# Improving a Minibinder Step by Step Against a GAF Domain

The target is a GAF domain-containing protein from an unclassified member of the Acidobacteriota.

Target sequence: MARVIAEMVKDKPMDSALGNQVAGAIAKNFKVKPDEVAILKMAPTGRQLEFIVPEKLGKVGTIPMTSTNALAVRTARDRKAEFINNFTAATHPTVFEAVKLSKEAGDPIQKIVSVPVLAEGKTVGILQVSRKGKTTQAAGADFSAKDVEELNQIASALSKCLQTG

Starting binder, 73 residues: GKKRRIRSLEIDWNIKLNPKFREQADEVADYFIKEYVGPENVVGYEIIYGEVFEVDDKKYIKITIIIYYIVED

Backbone model:
């Protein structure tokens, strides 16, 4: 998979169109849905993470590197891959008046792999693959160290592409 | 167990400055409610608008989104 990704992105800057193609290939490899892959780029100043995928978040804003709660920030800061198979603790219905603008029921992330994209020992981006579900069991299989190894190889194939731009 | 508690989740975000930034802030809140908590567990949320700042010739508004949600022991 990493060799396919490397050829796909060869000599190209990462934009949303290429990001969606890469995310699609990653989703197919991990047997997850396209909305279960995220690709982020470190901004040139090193002060914020920019979403390439999903594009809709990238159009409206960024994650500050000062965030204390964002997994992507921890991955970028620590430069260390990790997986979490019990990501959300919320399992009970919320009363309808509590959701101000959400019109669609959606399943939260239950399991996630988060890996840094490194170039010359610096974080240039983040790759995340998740499994969503109403429960941890409904979200499908646990992630493992093998999934981290595969995603790290893909991340290495993206380092040059995420470095430019 | 069936004890219910209210917890909060704080999310820091930089909104790109534009005439619709308040509407977009609500959309970002909705996204993270769906992704992190699930809309069935949300009690409510609030958005605290902070300072305008500039990075790479682009203007942003700092926000903190606080999501209140129910957990059961």
């Amino acid at each position: 998979m990493a060799r396919v990704i490397a050829e796909m992105v060869k000599d190209k800057p990462m934009d949303s169109a290429l990001g969606n193609q890469v995310a699609g290939a990653i989703a197919k490899n991990f047997k997850v849905k396209p909305d279960e892959v995220a690709i982020l780029k470190m901004a040139p100043t090193g002060r914020q993470l920019e979403f390439i995928v999903p594009e809709k978040l990238g159009k409206v804003g960024t994650i500050p590197m000062t965030s204390t709660n964002a997994l992507a920030v921890r991955t970028a800061r620590d430069r260390k891959a990790e997986f979490i198979n019990n990501f959300t603790a919320a399992t009970h219905p919320t009363v309808f008046e509590a959701v101000k603008l959400s019109k669609e029921a959606g399943d939260p992330i239950q399991k996630i792999v988060s890996v840094p994209v490194l170039a010359e020992g610096k974080t240039v981006g983040i790759l995340q693959v998740s499994r969503k579900g109403k429960t941890t069991q409904a979200a499908g299989a646990d992630f493992s160290a093998k999934d981290v190894e595969e995603l790290n190889q893909i991340a290495s194939a993206l380092s040059k592409c995420l470095q430019t731009g | 167990g069936k004890k219910r508690r209210i917890r909060s989740l704080e999310i820091d975000w930089n909104i790109k400055l534009n005439p619709k930034f308040r509407e977009q802030a609500d959309e970002v809140a909705d996204y993270f409610i769906k992704e992190y908590v699930g809309p069935e567990n949300v009690v409510g949320y609030e958005i605290i608008y902070g300072e305008v700042f500039e990075v790479d010739d682009k203007k942003y508004i700092k926000i903190t989104i606080i999501i209140y949600y129910i957990v059961e022991d």

All structures and binding outcomes described here were computed by a structure prediction model; none were measured in a laboratory.

## 1. Tyr60Ala

The mutation Tyr60Ala, on the binder's third strand, brought a predicted gain over the starting design and became the running best. Tyr60 had hydrogen-bonded to target Gln48, whereas Ala60 made no steady contact. Nearby, binder Val55 now rested against Gln48, and binder Asp56 hydrogen-bonded to Gln48 and to the backbone of target Thr45. Perhaps the smaller side chain left room for these neighbours.

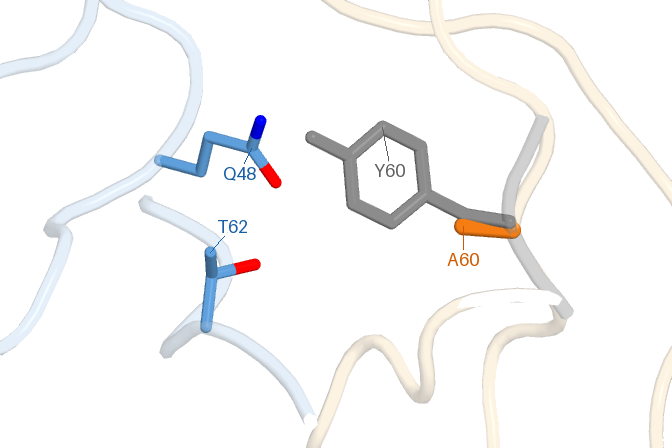
Tyr60Ala near target Gln48 and Thr62, with the old side chain in gray, the new one in orange and the target's residues in blue. Only one of the repeated predictions is pictured each time, with dashes for its possible hydrogen bonds; some don't hold up in repeat predictions, and the text doesn't count them.

## 2. Asp12Ser, Tyr31Met and Asp56Glu

This step combined Asp12Ser on strand 1, Tyr31Met on the helix and Asp56Glu in a loop. The predicted loss was large, and the running best stayed as it was. Before the change, binder Asp12 sat against target Pro64, Tyr31 lay on target Leu57, and Asp56 hydrogen-bonded to Thr45 and Gln48. The model found no reliable placement for the triple mutant, so its new contacts can't be read, nor can the blame be divided.

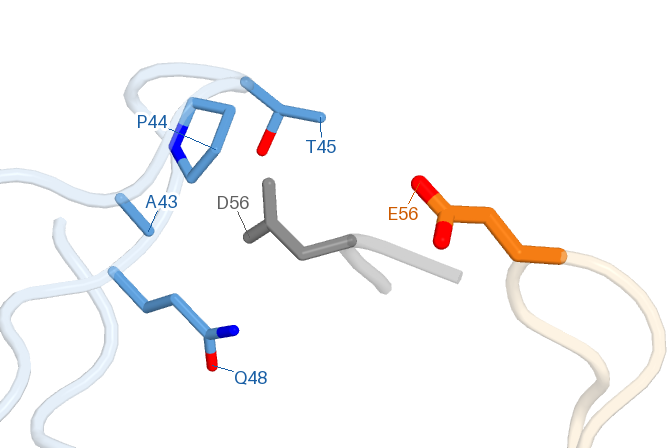
Asp56Glu, laid onto the earlier design's pose, near target Ala43, Pro44, Thr45 and Gln48.

## 3. Asp30Glu and Glu40Tyr

Asp30Glu, on the helix, was paired with Glu40Tyr, in the loop that follows it. The pair was superior by the score and became the running best. Glu40 had only grazed target Val95, while Tyr40 lay against Val95 and Ala105. Glu30 reached target Leu101, which Asp30 had just brushed. Larger side chains making fuller contact is a plausible reason, but the two mutations were not separated. There was a cost too: binder Tyr45 lost its contact with Leu101.

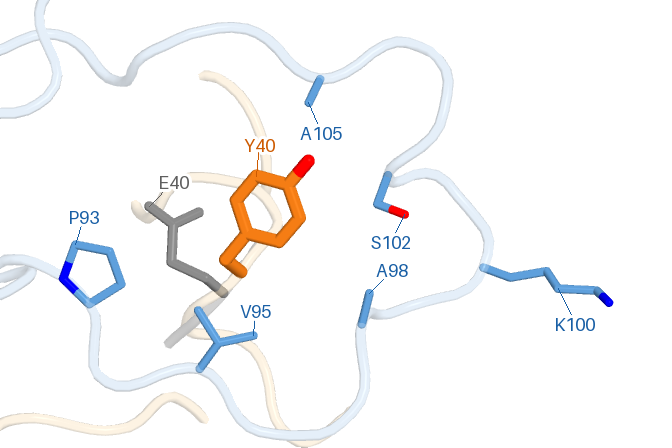
Glu40Tyr near target Pro93, Val95, Ala98, Lys100, Ser102 and Ala105.

## 4. Pro39Ser and Ala60Tyr

Pro39Ser, in the same loop, came with Ala60Tyr, which put back the tyrosine on strand 3. The score hardly moved, and the running best was kept. Ser39 still touched target Ala105, as Pro39 had, and its side chain added a hydrogen bond to the backbone of target Gly106. Tyr60 regained its hydrogen bond to Gln48. Against that, binder Tyr40 lost Val95, Val55 lost Gln48, and Asp56 lost the backbone of Thr45. Gains and losses may simply have balanced.

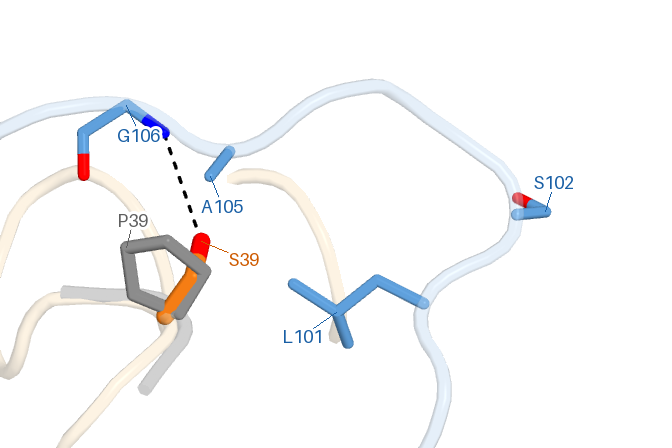
Pro39Ser near target Leu101, Ser102, Ala105 and Gly106.

## 5. Trp13Phe, Asn14Leu and Lys34Ser

Two mutations on strand 1, Trp13Phe and Asn14Leu, were joined by Lys34Ser on the helix. A large predicted loss followed, and the running best did not change. Trp13 had been set among target Phe51, Leu57, Gly61, Thr62 and Ile63. Beside it, Asn14 hydrogen-bonded to Gln48 and Thr62, a role that leucine's nonpolar side chain cannot fill. The model gave no trustworthy pose for the variant, so the share of each mutation remained open.

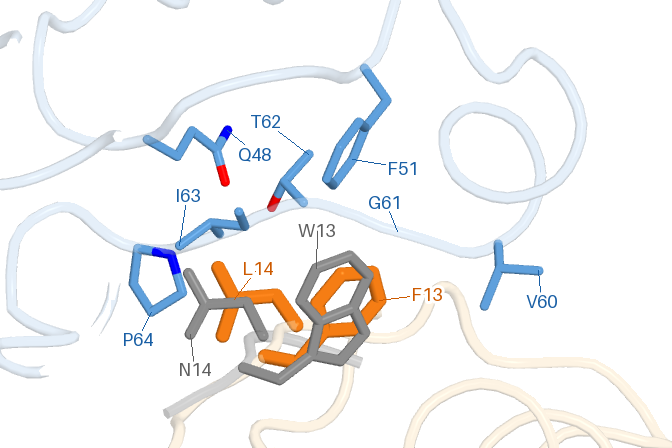
Trp13Phe and Asn14Leu near target Gln48, Phe51, Val60, Gly61, Thr62, Ile63 and Pro64.

## 6. Ile15Arg

Ile15Arg, made alone on strand 1, was far inferior by the score, and the running best stood. Ile15 had nestled against target Val60, one nonpolar side chain on another. Arginine is longer and positively charged, so it probably suited that greasy neighbour poorly. The model could not place the mutant with confidence, which leaves this as an inference from the old contact alone.

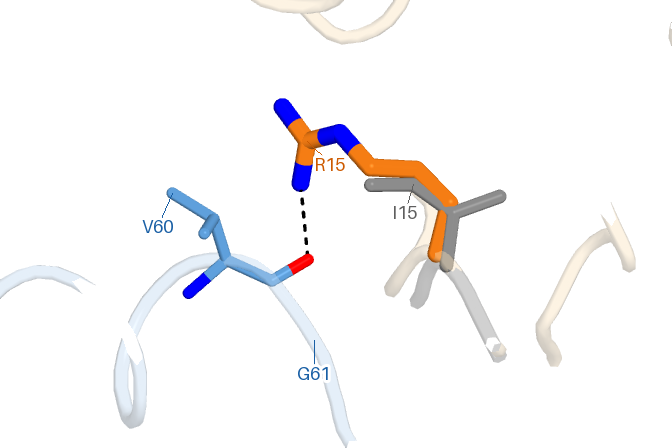
Ile15Arg near target Val60 and Gly61.

## 7. Trp13Phe

Here Trp13Phe was tried by itself. It gave a predicted loss, so tryptophan was retained in the running best. Phe13 still met target Gly61, Thr62 and Ile63 and touched Val60, but it no longer reached Phe51 or Leu57. Neighbouring Asn14 also lost its hydrogen bond to Thr62. The smaller ring probably filled the site less completely. Some new contacts did appear, including one from the binder's Asp12 to target Ser67, without making up the difference.

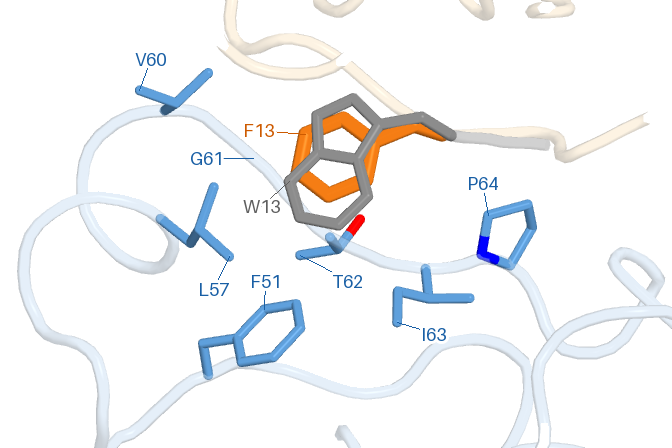
Trp13Phe near target Phe51, Leu57, Val60, Gly61, Thr62, Ile63 and Pro64.

## 8. Pro39Ser, Val55Asp and Ala60Tyr

Pro39Ser and Ala60Tyr returned, this time with Val55Asp on strand 2. The trio produced a predicted gain and became the running best. Val55 had leaned on target Arg47 and Gln48; Asp55 formed a salt bridge with Arg47 and hydrogen bonds to Thr45 and Gln48. Ser39 now hydrogen-bonded to Gly106 through both backbone and side chain, and Tyr60 lay against Gln48. Because the other two mutations had made no difference as a pair, the gain points to Val55Asp, at least in their company. An acid facing a positively charged arginine is a likely reason.

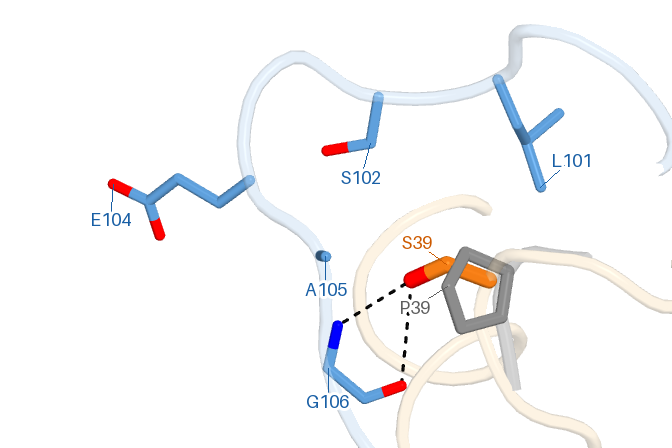
Pro39Ser near target Leu101, Ser102, Glu104, Ala105 and Gly106.

## 9. Asp12Asn, Trp13Leu and Val71Gln

Asp12Asn and Trp13Leu, both on strand 1, were combined with Val71Gln on strand 3. The result was inferior by the score, and the running best remained. Leu13 kept only Ile63 of the five target residues that Trp13 had touched, which fits the idea that a smaller side chain fills this site less well. Asn12 exchanged Pro64 for Ser67, and Gln71 exchanged Thr91 for a hydrogen bond to the backbone of Ala89. The three effects could not be told apart.

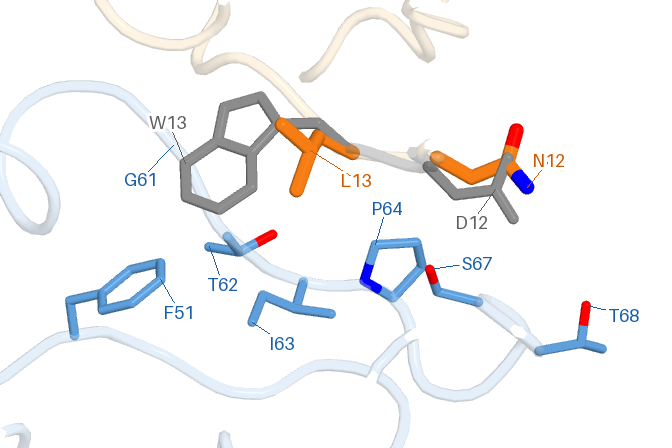
Trp13Leu and Asp12Asn near target Phe51, Gly61, Thr62, Ile63, Pro64, Ser67 and Thr68.

## 10. Tyr36Phe, Val71Leu and Glu72Lys

Tyr36Phe on the helix was joined by Val71Leu and Glu72Lys at the end of strand 3. Together they brought a predicted loss, leaving the running best in place. Phe36 held on to target Phe87 and added Ile109, but the backbone hydrogen bond from position 36 to Thr88 was gone. Leu71 and Lys72 both lost their hold on target Thr91. The whole binder also shifted, so no single mutation can be blamed.

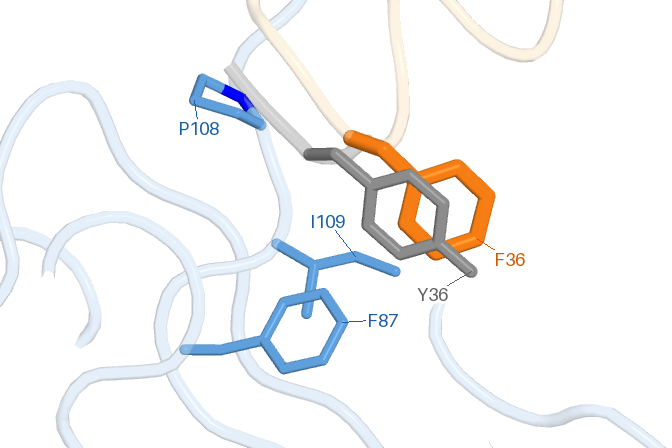
Tyr36Phe near target Phe87, Pro108 and Ile109.

## 11. Glu10Ile, Tyr69Phe and Glu72Val

This step put Glu10Ile on strand 1 together with Tyr69Phe and Glu72Val on strand 3. It too was inferior by the score, and the running best was unchanged. Ile10 gained a backbone hydrogen bond to target Asn69, and Phe69 moved from Ala89 to Ala90. Val72, however, lost the backbone hydrogen bond to Thr91, and binder Ile33 let go of Leu101. Fewer anchors along this edge may explain the result, though the mutations were not tested apart.

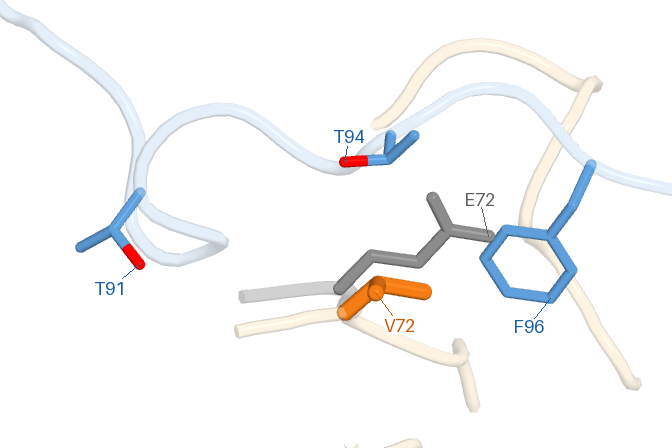
Glu72Val near target Thr91, Thr94 and Phe96.

## 12. Tyr60Gln

Tyr60Gln, a lone mutation on strand 3, led to a large predicted loss, and Tyr60 stayed in the running best. Tyr60 had rested against target Gln48, while Gln60 made only faint contact with Gln48 and Thr62. Losing the ring could account for part of this. Yet alanine, smaller still, had done well here in an earlier background, so the contacts do not fully explain the size of the drop.

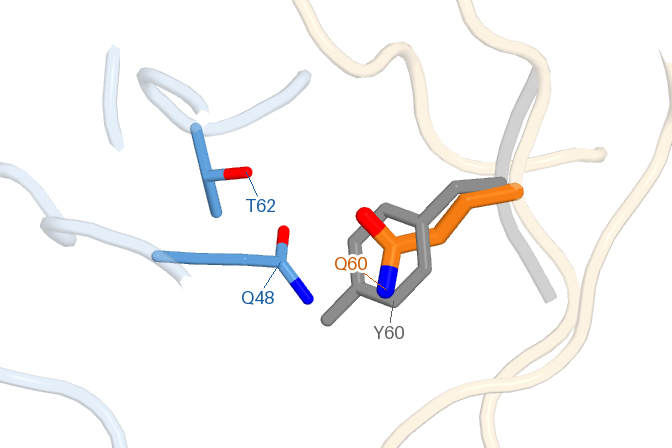
Tyr60Gln near target Gln48 and Thr62.

## 13. Glu30Lys, Tyr40Arg and Asn41Glu

Glu30Lys on the helix was combined with Tyr40Arg and Asn41Glu in the loop. The trio was far inferior by the score, and the running best held. Tyr40 had lightly touched several target residues, from Thr94 to Ala98 and also Lys134; Arg40 kept only a slight contact with Ser102. Lys30 and Glu41 made no steady contact. An arginine near the positively charged Lys134 may have been unwelcome, but the binder shifted and contacts elsewhere were lost as well.

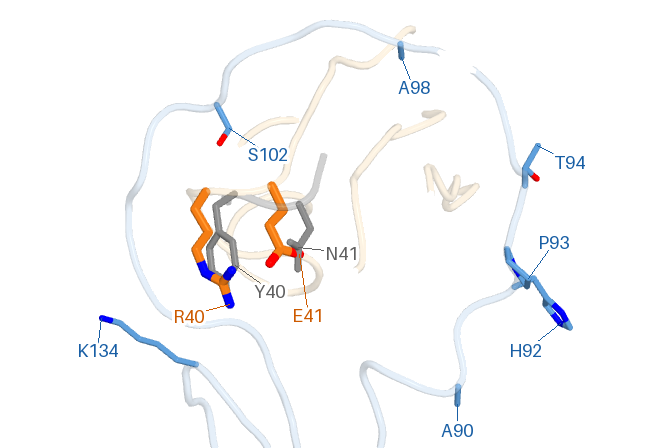
Tyr40Arg and Asn41Glu near target Ala90, His92, Pro93, Thr94, Ala98, Ser102 and Lys134.

## 14. Asn14Asp and Glu35Ser

Asn14Asp on strand 1 was paired with Glu35Ser on the helix. The pair gave a predicted loss, and the running best was not replaced. Asp14 kept its hydrogen bond to target Gln48 and its backbone pairing with Thr62, but lost the other hydrogen bond to Thr62. Ser35 kept the backbone pairing with Ile109, but having no charge, it could not maintain Glu35's salt bridge to target Lys132. That lost charge pair probably mattered, though its share is unknown.

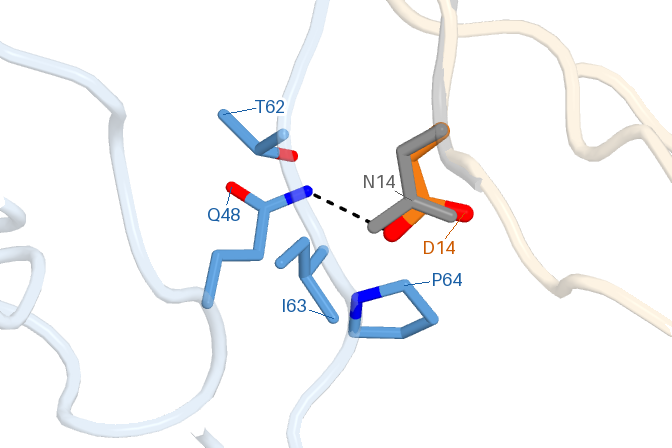
Asn14Asp near target Gln48, Thr62, Ile63 and Pro64.

## 15. Asn14His, Ser39Lys and Val42Ile

Asn14His on strand 1 came with Ser39Lys and Val42Ile in the loop. The predicted loss was large, and the running best carried on. His14 preserved the hydrogen bonds to target Gln48 and Thr62, and Ile42 still rested on Leu101. The visible damage was at position 39, where Lys39 lost both hydrogen bonds to Gly106 and only skimmed Ala105. That makes it a suspect, but these contacts alone hardly explain so large a fall.

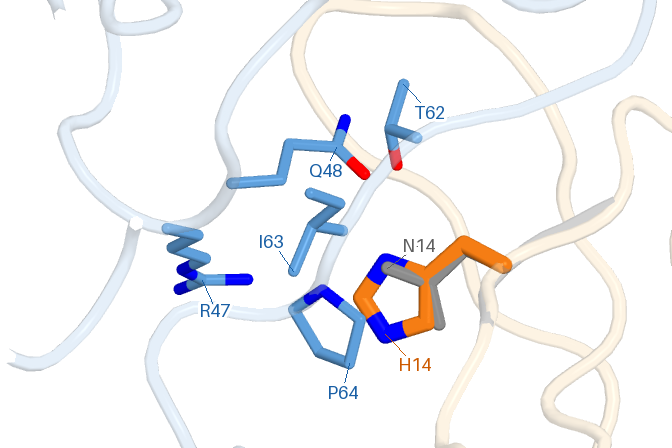
Asn14His near target Arg47, Gln48, Thr62, Ile63 and Pro64.

## 16. Tyr40Glu

Tyr40Glu restored, on its own, the loop residue of the starting design. It was inferior by the score, and Tyr40 remained in the running best. Glu40 formed a salt bridge with target Lys134, but gave up Tyr40's light contacts with Thr94, Phe96, Glu97 and Ala98. One charge pair apparently did not repay the loss of a broad aromatic ring.

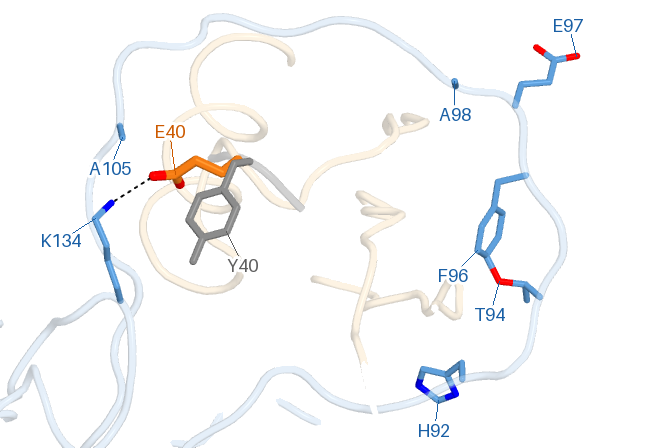
Tyr40Glu near target His92, Thr94, Phe96, Glu97, Ala98, Ala105 and Lys134.

## 17. Glu10Asp

Glu10Asp, alone on strand 1, left the prediction essentially level, so the running best was kept. Glu10 had brushed target Asn69, and Asp10 added a backbone hydrogen bond to it. Both side chains carry the same negative charge and differ little in size, which fits so small an effect.

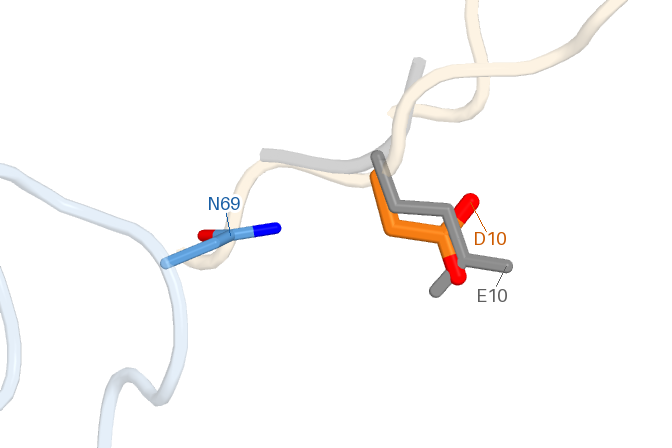
Glu10Asp near target Asn69.

## 18. Lys16Trp, Gly38Asn and Val71Gln

Lys16Trp on strand 1, Gly38Asn in the loop and Val71Gln on strand 3 were made together. They caused a large predicted loss, and the running best was retained. Trp16 kept the backbone pairing with target Val60, but lost the hydrogen bond that Lys16's side chain had made to the backbone of Gly58. Gln71 lost Thr91. Tryptophan cannot replace lysine's charge, but the three mutations were never separated.

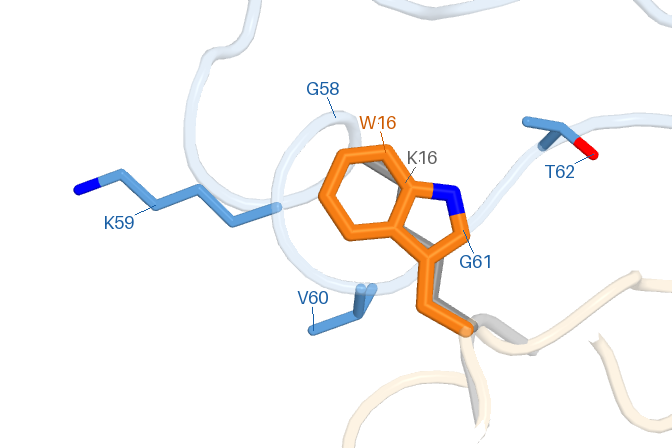
Lys16Trp near target Gly58, Lys59, Val60, Gly61 and Thr62.

## The overall best design

The best design was the one reached in step 8. It differed from the start by Asp30Glu, Pro39Ser, Glu40Tyr and Val55Asp, with the original Tyr60 restored, and its predicted gain over the start was large.

Final binder: GKKRRIRSLEIDWNIKLNPKFREQADEVAEYFIKEYVGSYNVVGYEIIYGEVFEDDDKKYIKITIIIYYIVED

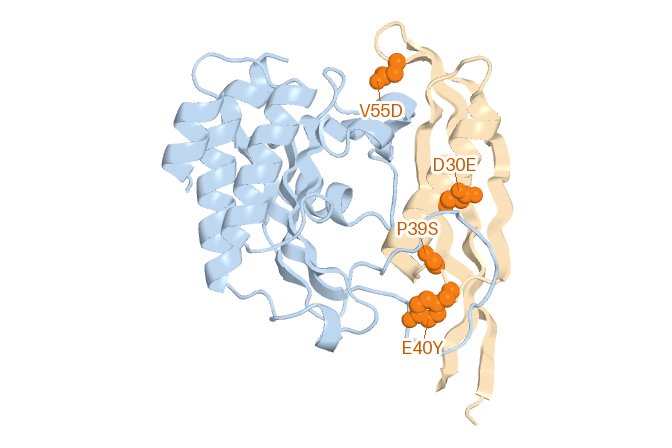
The whole final complex, with the target in pale blue, the binder in pale orange and the side chains that differ from the start as orange spheres.

## What this target wants from a binder

The predictions favor a strand 1 that keeps a large aromatic side chain at position 13, set among target Phe51, Leu57, Gly61, Thr62 and Ile63. Phenylalanine alone was worse there, and leucine fared no better in a group. Position 15, near Val60, favors a nonpolar side chain; arginine was costly. Asn14 and Lys16 appear worth keeping for their hydrogen bonds, but their replacements were tested only alongside other mutations. Position 10 accepted either acid.

On strand 2, the predictions favor an acid at position 55, facing target Arg47, Thr45 and Gln48. In the loop, they favor tyrosine over glutamate at position 40. Serine at position 39 is compatible with the best design, while lysine there appeared only in a losing group. On the helix, Glu35 can pair with target Lys132, and this seems worth preserving, although its loss was not tested alone.

Position 60 depends on its surroundings: alanine helped early, tyrosine belongs to the best design, and glutamine was poor. Changes at positions 71 and 72 came only in losing groups, so keeping Val71 and Glu72 near target Thr91 is the cautious choice. Overall, the predictions advise against shrinking the aromatic at 13, placing a charge at 15, or trading the ring at 40 for a single salt bridge.